# Substitutions in a minibinder against a polyketide cyclase

A tryptophan on a loop is the landmark of this site on a polyketide cyclase from Micrococcales. The site also takes in strand residues and helical stretches bearing alanines, leucines and arginines.

Target sequence: MTHDLSGSATVRWTTTASPERVWSVIEDGWTYAAWVVGASRVRSVDASWPAEGSDLHHSVGVWPLVRDDRTSVVEIDPSRMRIVLRARVRPFGTQLVEIEVARRTEGTMVTMREDASGGLAGLVPRPVRQVGLTARNREALHRLCLLAERETHVEEV

Starting minibinder, 75 residues: SIIITLKHLYVLYKISQMKFQEVLDSFGRAAEEDAGLSPEEKLAKRHERLQKLWEKRMRRKMIAFAIYVYNLKNQ

Predicted starting complex, target first:
Amino acid sequence: MTHDLSGSATVRWTTTASPERVWSVIEDGWTYAAWVVGASRVRSVDASWPAEGSDLHHSVGVWPLVRDDRTSVVEIDPSRMRIVLRARVRPFGTQLVEIEVARRTEGTMVTMREDASGGLAGLVPRPVRQVGLTARNREALHRLCLLAERETHVEEV
Amino acid sequence: SIIITLKHLYVLYKISQMKFQEVLDSFGRAAEEDAGLSPEEKLAKRHERLQKLWEKRMRRKMIAFAIYVYNLKNQ
């Protein structure tokens, strides 16, 4: 099943890191809390991560008011370097997050799309909701790309 | 207290912030520290460093929160 998030809040970030380096950080579920804004601790990652249907378990929230929750892979296409994650934001419903890594001539463009549907998310005016999602997701892409770049810059001569 | 000020919310927010720079610095050290290791060993070292950083961060958050609460009670 293919999810289409083309009408959702979209952010992009460009990096000098190779697409493969960026994708490798995404594939390591233990890095999730390092770049995903709002997640604080990864407690476990399924051995099959990032296979479709696999989970990671993490903490969400503002300390000390944190909860344990999980994020699941609902779609993955390694040949397109595309992954769709499902995360829960109670009481606002389930969030679908698409990340796609694309090769560019001198690096990589990373696109993130997010759809927040169902629950109480509808009570927040759409423009306000989209500004918050955009800001959070832009910071997440910035962090992801910085992690990928940092490993690249200390490579062999 | 009945009134939760914007100052109190800001302090709780600051206490909860993850220090991304520490994680970024650990990624930078990995190339030298993990030189010669297999890909599997490099991943295991990365995960160990992340766990240690989280534990350090949580301990610091708990201490900072305890000091903050103590200072509020002793005003």

Nothing here is measured in a laboratory: the structures are computed, and each effect is judged from the predicted interface.

At the start, binder helix 1 lays Phe20, Leu24 and Phe27 along the target helix carrying Arg143, Leu146, Leu147 and Arg150. Binder helix 2 runs from the target's Asp28, past the strand at Arg41, to the loop tryptophan, Trp63. Each candidate is made from the working design, the best so far, and compared with it.

1. What happens with W54L+M62F, which removes one aromatic ring system from helix 2 and adds another? Result: Predicted affinity decreases sharply. Binder Trp54 hydrogen-bonds to the backbone of target Ser40 and leans on Arg41, whereas leucine meets Ala33 and Ala34. Binder Phe62 reaches beyond target Trp63 to Val62 and Pro64, but the pose shifts and helix 1 loses touch with Trp63. Either substitution could be responsible, and neither is kept.

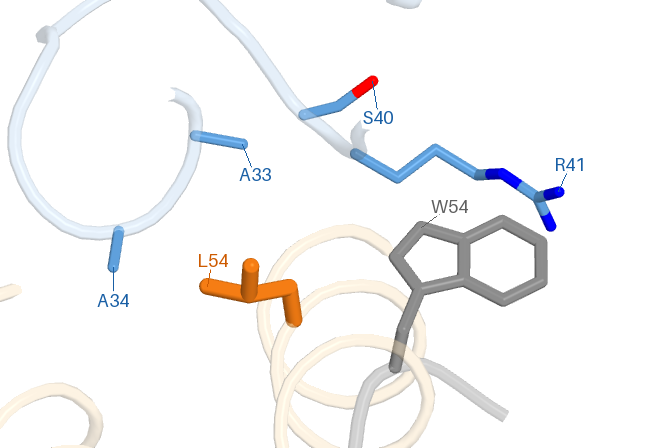
W54L near target Ala33, Ala34, Ser40 and Arg41, with the old side chain gray, the new one orange and target residues blue. These views use one predicted model apiece and draw its polar contacts as dashes; a bond that most other predictions lack is treated as absent in the text.

2. How does F20M+F65P fare, with a substitution in each helix? Result: This candidate is a poorer predicted binder. Methionine keeps the phenylalanine's contacts with target Arg143 and Leu147 but misses Leu146. Binder Pro65 still touches target Trp63, though proline lacks the amide hydrogen that a helix uses. Thinner packing, a disturbed helix or both may account for the loss.

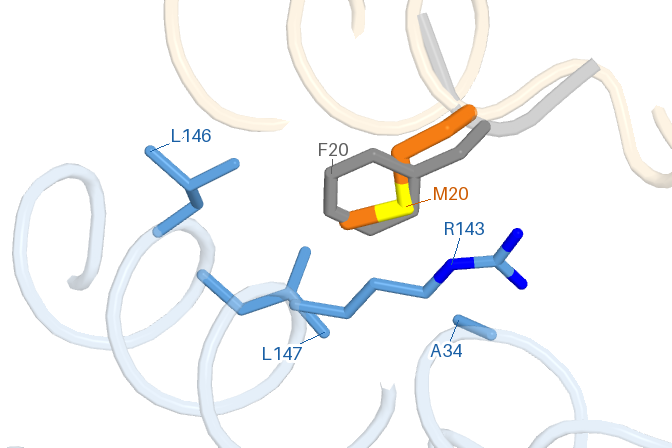
F20M beside target Arg143, Leu146 and Leu147.

3. What does F27V do on its own in helix 1? Result: It is predicted to be deleterious. Binder Phe27 lies against target Leu147, Arg150 and Glu151, and valine gives up Leu147. The hydrogen bond from binder His47 to target Asp28 also goes. A short, branched side chain probably cannot reach the nonpolar surface that the ring covers.

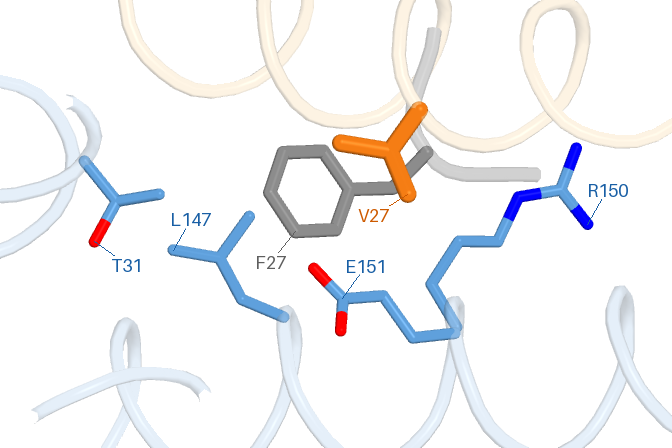
F27V with target Leu147, Arg150 and Glu151.

4. Suppose phenylalanine and leucine trade places between the helices, as F27L+L43F? Result: The pair is predicted to destabilize the complex greatly. Binder Leu27 only grazes target Leu147. Binder position 43, previously in marginal contact with target Asp28, now presses against Asp28 and Trp30, and the pose shifts. Losing the ring at 27 plausibly costs something, but the added bulk at 43 may contribute too.

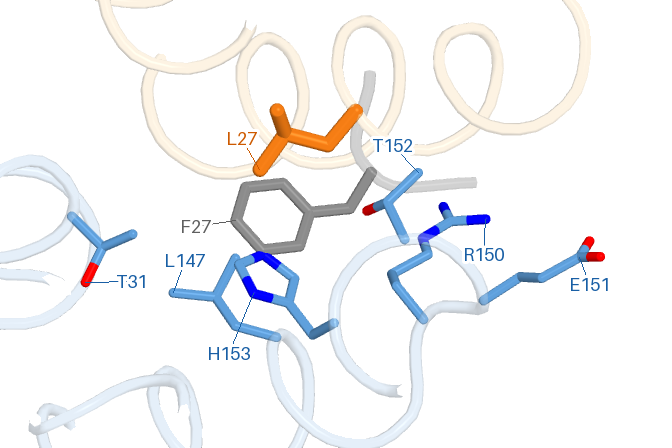
F27L among target Leu147, Arg150, Glu151 and His153.

5. What follows from W54Y+K61Q, both on helix 2? Result: Predicted affinity increases, and this becomes the working design. In a shifted pose, binder Tyr54 trades the hydrogen bond to target Ser40 for bonds to the backbone of Trp30 and Ala34, nestling against Ala33, Arg41 and Val42. Where binder Lys61 has no steady partner, Gln61 touches target Val62 and bonds to the Trp63 backbone. Both new side chains offer polar groups to the target's main chain, so the credit cannot be divided.

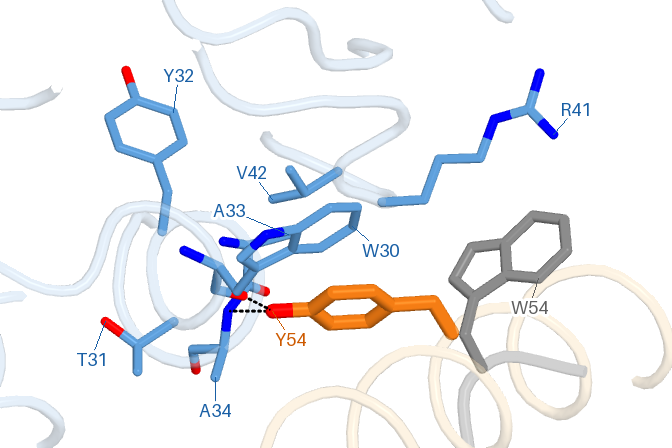
W54Y with target Trp30, Ala33, Ala34, Arg41 and Val42.

6. What is the effect of a small polar side chain in helix 1, F27S? Result: The candidate is a poorer predicted binder. Serine hydrogen-bonds to target Glu151 and stays against Arg150, but, like valine, leaves Leu147. The new bond apparently does not repay the lost hydrophobic contact.

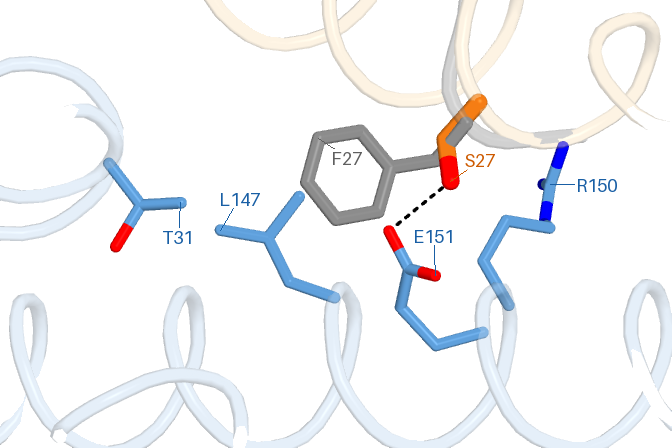
F27S facing target Leu147, Arg150 and Glu151.

7. What if Y54F takes just a hydroxyl from helix 2? Result: The substitution is predicted to be deleterious. The ring still sits by target Ala33 and Arg41 and touches Ala34, but it cannot form the hydrogen bonds to the Trp30 and Ala34 backbone. Binder Val23 and Leu50 lose contacts as well. In this setting, the hydroxyl may help seat the ring and its neighbours.

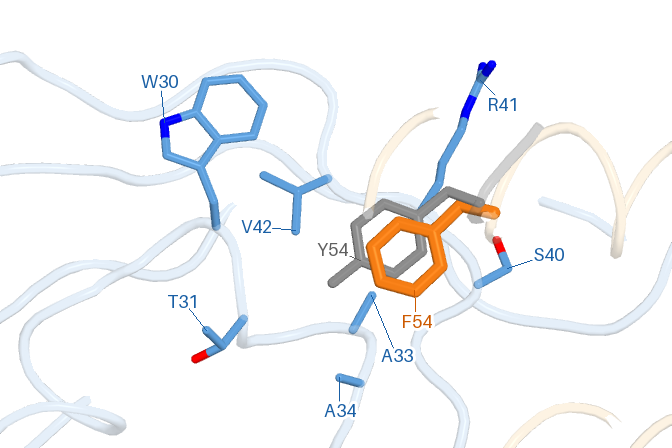
Y54F near target Trp30, Ala33, Ala34 and Arg41.

8. How does the interface respond to F27N+M62K, which makes a position in each helix polar? Result: Predicted affinity decreases. Binder Asn27 merely brushes the target's Leu147, Arg150 and Glu151, while binder Lys62 keeps methionine's contact with target Trp63. The loosening at 27 fits the earlier substitutions there, although a cost from the new charge cannot be excluded.

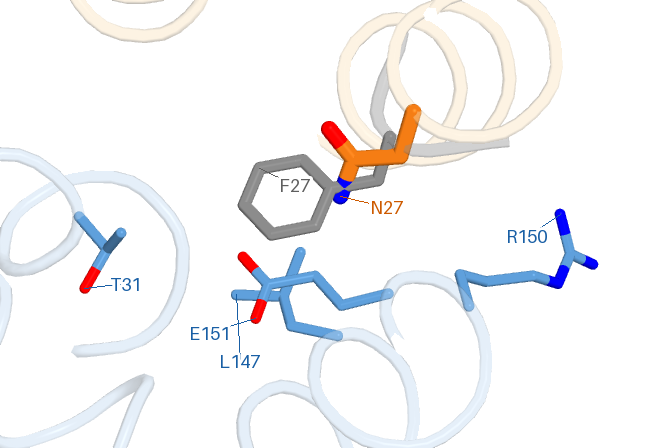
F27N alongside target Thr31, Leu147, Arg150 and Glu151.

9. And F20L+M62Y, smaller in helix 1 and larger in helix 2? Result: The combination is predicted to destabilize the complex. Binder Leu20 retains target Arg143 but loses Leu146 and Leu147. Binder Tyr62 stays on target Trp63, while binder Met58 loses that contact. Uncovering the leucines is a plausible cause, and so is the rearrangement at the loop.

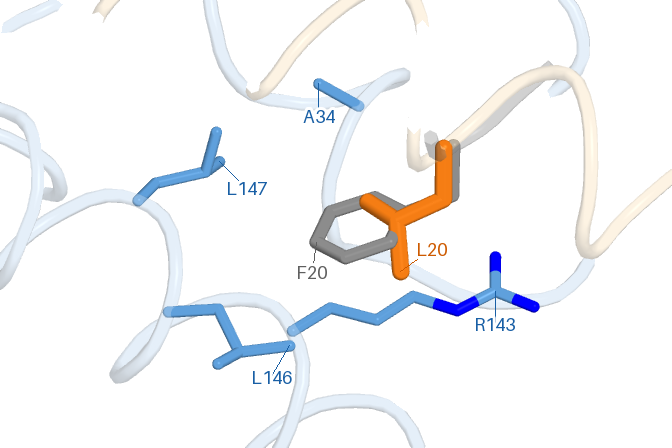
F20L with target Arg143, Leu146 and Leu147.

10. What comes of E55D+V69I, a conservative pair on helix 2? Result: It is predicted to be neutral and is not kept. Binder Asp55 forms a salt bridge with target Arg41 that glutamate does not, and binder position 69 has no steady contact either way. The bridge brings no evident gain, perhaps because pairing charges means giving up some of their hydration.

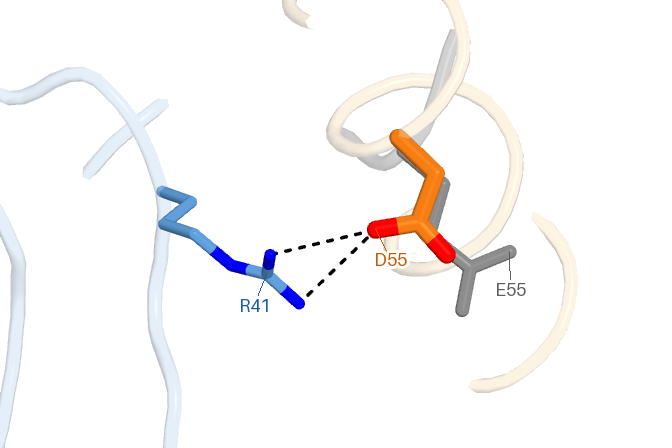
E55D and target Arg41.

11. What happens when Y54E swaps a ring on helix 2 for an acid? Result: Predicted affinity is about unchanged, and tyrosine stays. Glutamate keeps only the contact with target Arg41, losing the backbone hydrogen bonds. Attraction to that arginine might compensate, but the contacts do not explain why glutamate is tolerated where phenylalanine is not. Those bonds appear not to be indispensable.

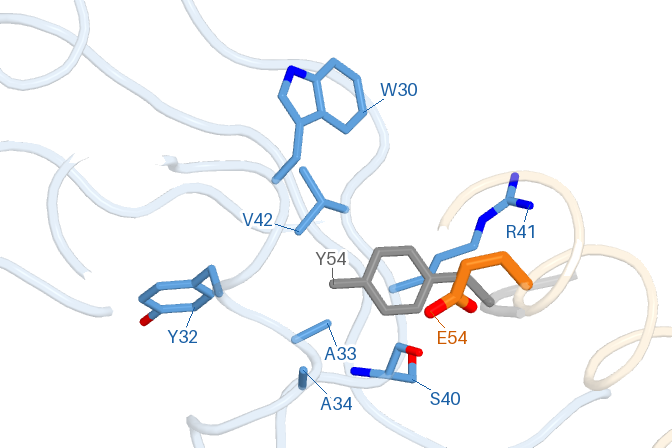
Y54E amid target Trp30, Ala33, Ala34, Arg41 and Val42.

12. How does S16D+E55D fare, placing an aspartate in each helix? Result: It is a better predicted binder and becomes the working design. Binder Ser16 scarcely reaches target Arg143, whereas Asp16 forms a salt bridge with it. Binder Asp55 has no steady contact in this model. Since E55D also appears in a neutral pair, the bridge at 16 is the likelier source of the gain, though S16D is not tested alone.

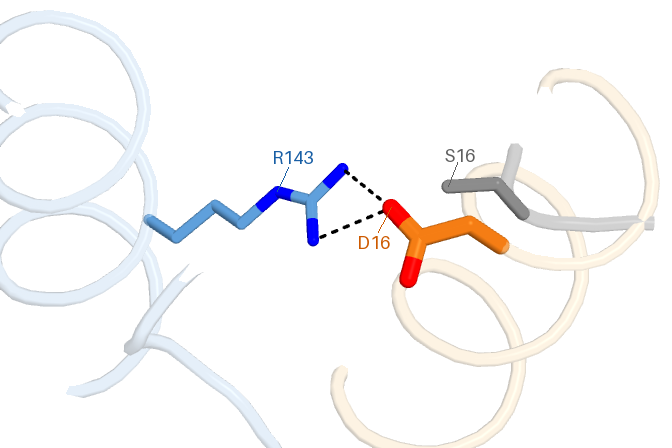
S16D and target Arg143.

13. What does L50P do within helix 2? Result: It is predicted to be strongly deleterious. Binder Leu50 rests on target Trp30 and Thr31, and proline holds neither. Binder Arg46 also loses its salt bridge to target Glu151, and binder His47 lets go of target Asp28. Such spreading losses suggest that proline distorts the helix as well as removing a hydrophobic contact.

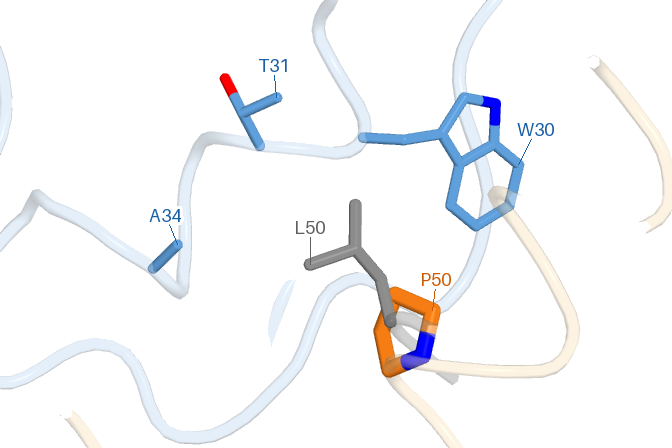
L50P beside target Trp30, Thr31 and Ala34.

14. What if R57Q removes a positive charge from helix 2? Result: The substitution is predicted to be neutral, so arginine remains. Binder Arg57 hydrogen-bonds to the backbone of target Ala39 and Ser40, while glutamine finds no lasting partner. Binder Lys19 takes over those bonds and leaves the vicinity of target Arg143, which may offset the loss.

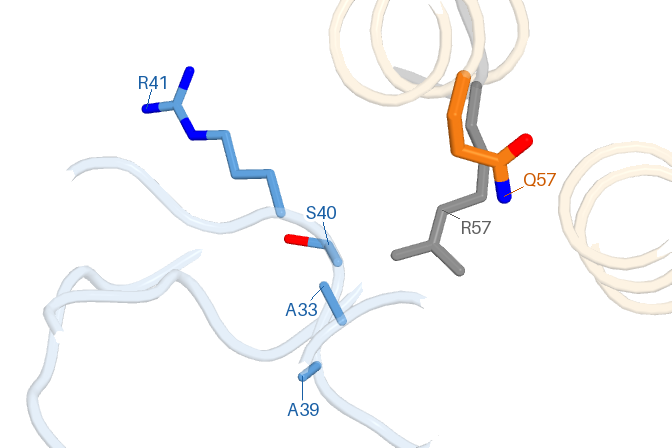
R57Q near target Ala39, Ser40 and Arg41.

15. And if K19F removes a positive charge from helix 1? Result: This is predicted to be beneficial and enters the working design. Binder Lys19 bonds to the backbone of target Ala33 but sits near the like charge of Arg143. Phenylalanine instead lies against target Ala34, and binder Tyr54 and Arg57 now bond to the Ala33 backbone. Added nonpolar contact probably helps. Relief of repulsion is less certain, because binder Arg57 now approaches target Arg143.

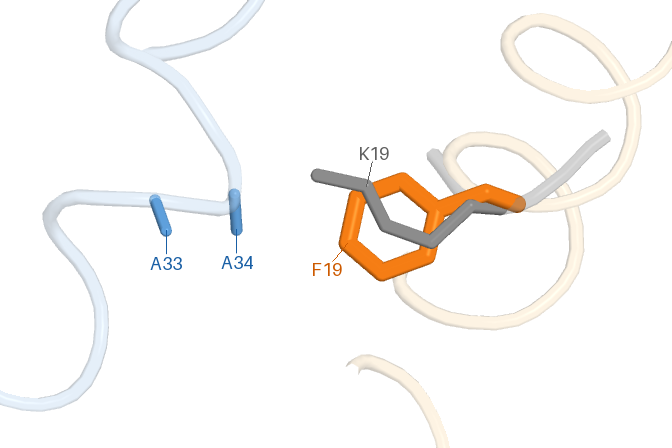
K19F with target Ala33 and Ala34.

16. How does L12M+Y54F, spanning both helices, behave in this working design? Result: Predicted affinity stays about level, and neither substitution is kept. Binder Met12 loses leucine's contact with target Val62. Binder Phe54 forfeits the backbone hydrogen bonds but remains against target Ala33, Arg41 and Val42. The cost of losing the hydroxyl therefore seems to depend on context, though the contacts do not show why.

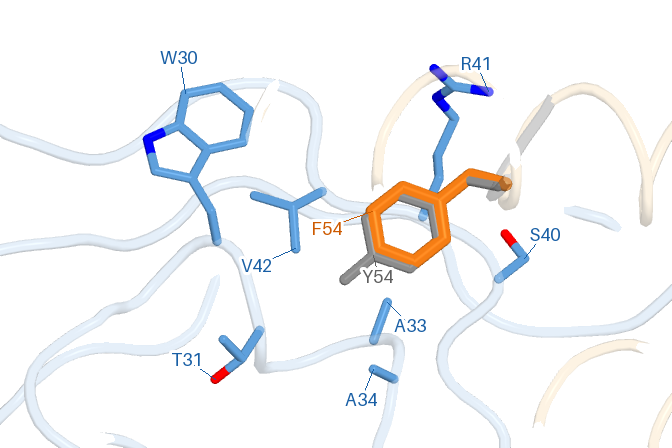
Y54F among target Trp30, Ala33, Ala34, Arg41 and Val42.

17. What about F20W+H47N, enlarging a ring in helix 1 and removing one from helix 2? Result: The candidate is a poorer predicted binder. Binder Trp20 meets the same target residues as phenylalanine: Arg143, Leu146 and Leu147. Binder Asn47 keeps target Trp30 but loses histidine's hydrogen bond and packing with Asp28. That loss may matter, as may the larger ring, since binder Leu24 slips off target Leu147.

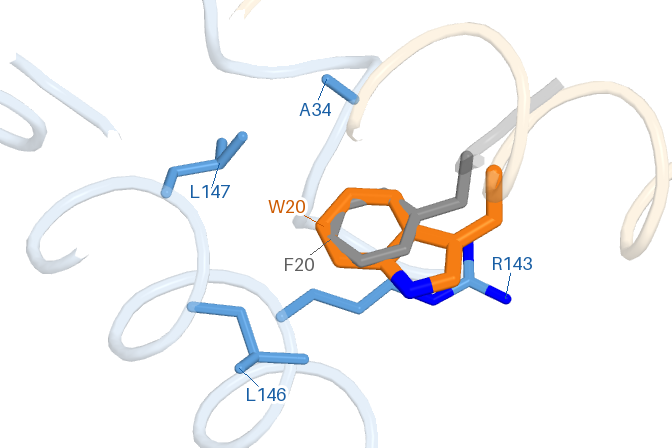
F20W facing target Arg143, Leu146 and Leu147.

18. What does A31L do on helix 1, at the edge of the interface? Result: It is predicted to be neutral, and alanine stays. Binder Ala31 skims target His153, while leucine settles against Thr152. The backbone hydrogen bond from binder Leu24 to target Arg150 is lost, so a small gain and a small loss may cancel.

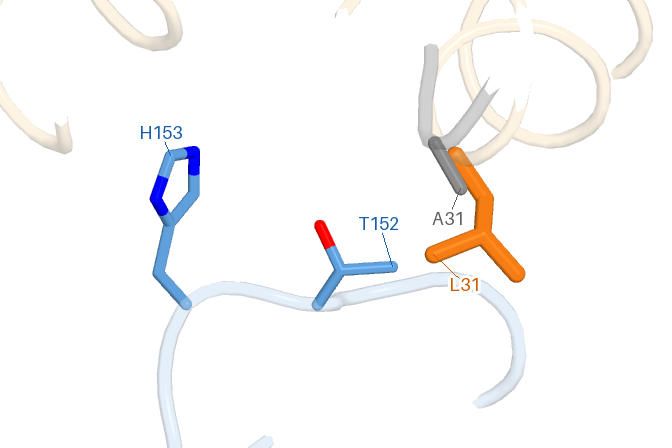
A31L near target Thr152 and His153.

The best design overall is candidate 15, which carries S16D+K19F+W54Y+E55D+K61Q. It is a far better predicted binder than the start, and its interface is modelled with confidence.

Final sequence: SIIITLKHLYVLYKIDQMFFQEVLDSFGRAAEEDAGLSPEEKLAKRHERLQKLYDKRMRRQMIAFAIYVYNLKNQ

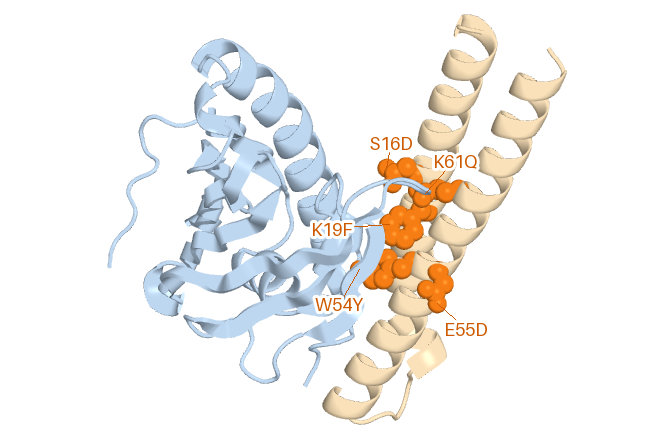
The whole final complex, with the target pale blue, the binder pale orange and side chains that differ from the start as orange spheres.

So what does this target want from a binder? On helix 1, the predictions favor an acid at 16 opposite target Arg143, phenylalanine over lysine at 19 beside target Ala34, and phenylalanines at 20 and 27 covering the target's leucines. The evidence is most direct at 19 and 27, since positions 16 and 20 change only in pairs.

On helix 2, they favor Leu50 against target Trp30 and Thr31, with binder Arg46 and His47 engaging target Asp28. Binder Tyr54 and Gln61, favored as a pair, hydrogen-bond to the target backbone, although position 54 tolerates glutamate and, in one setting, phenylalanine. Binder Met58, Met62 and Phe65 give target Trp63 a nonpolar surface to rest on. The substitutions tried at binder positions 31, 55 and 57 appear to matter little.

The predictions argue against proline in the contacting stretch of helix 2 and against smaller or polar side chains at 27. Every candidate altering 20 or 62 also fares worse, though always with a second substitution. An extra salt bridge or hydrogen bond does not by itself ensure higher predicted affinity, particularly when hydrophobic contact is given up to make it.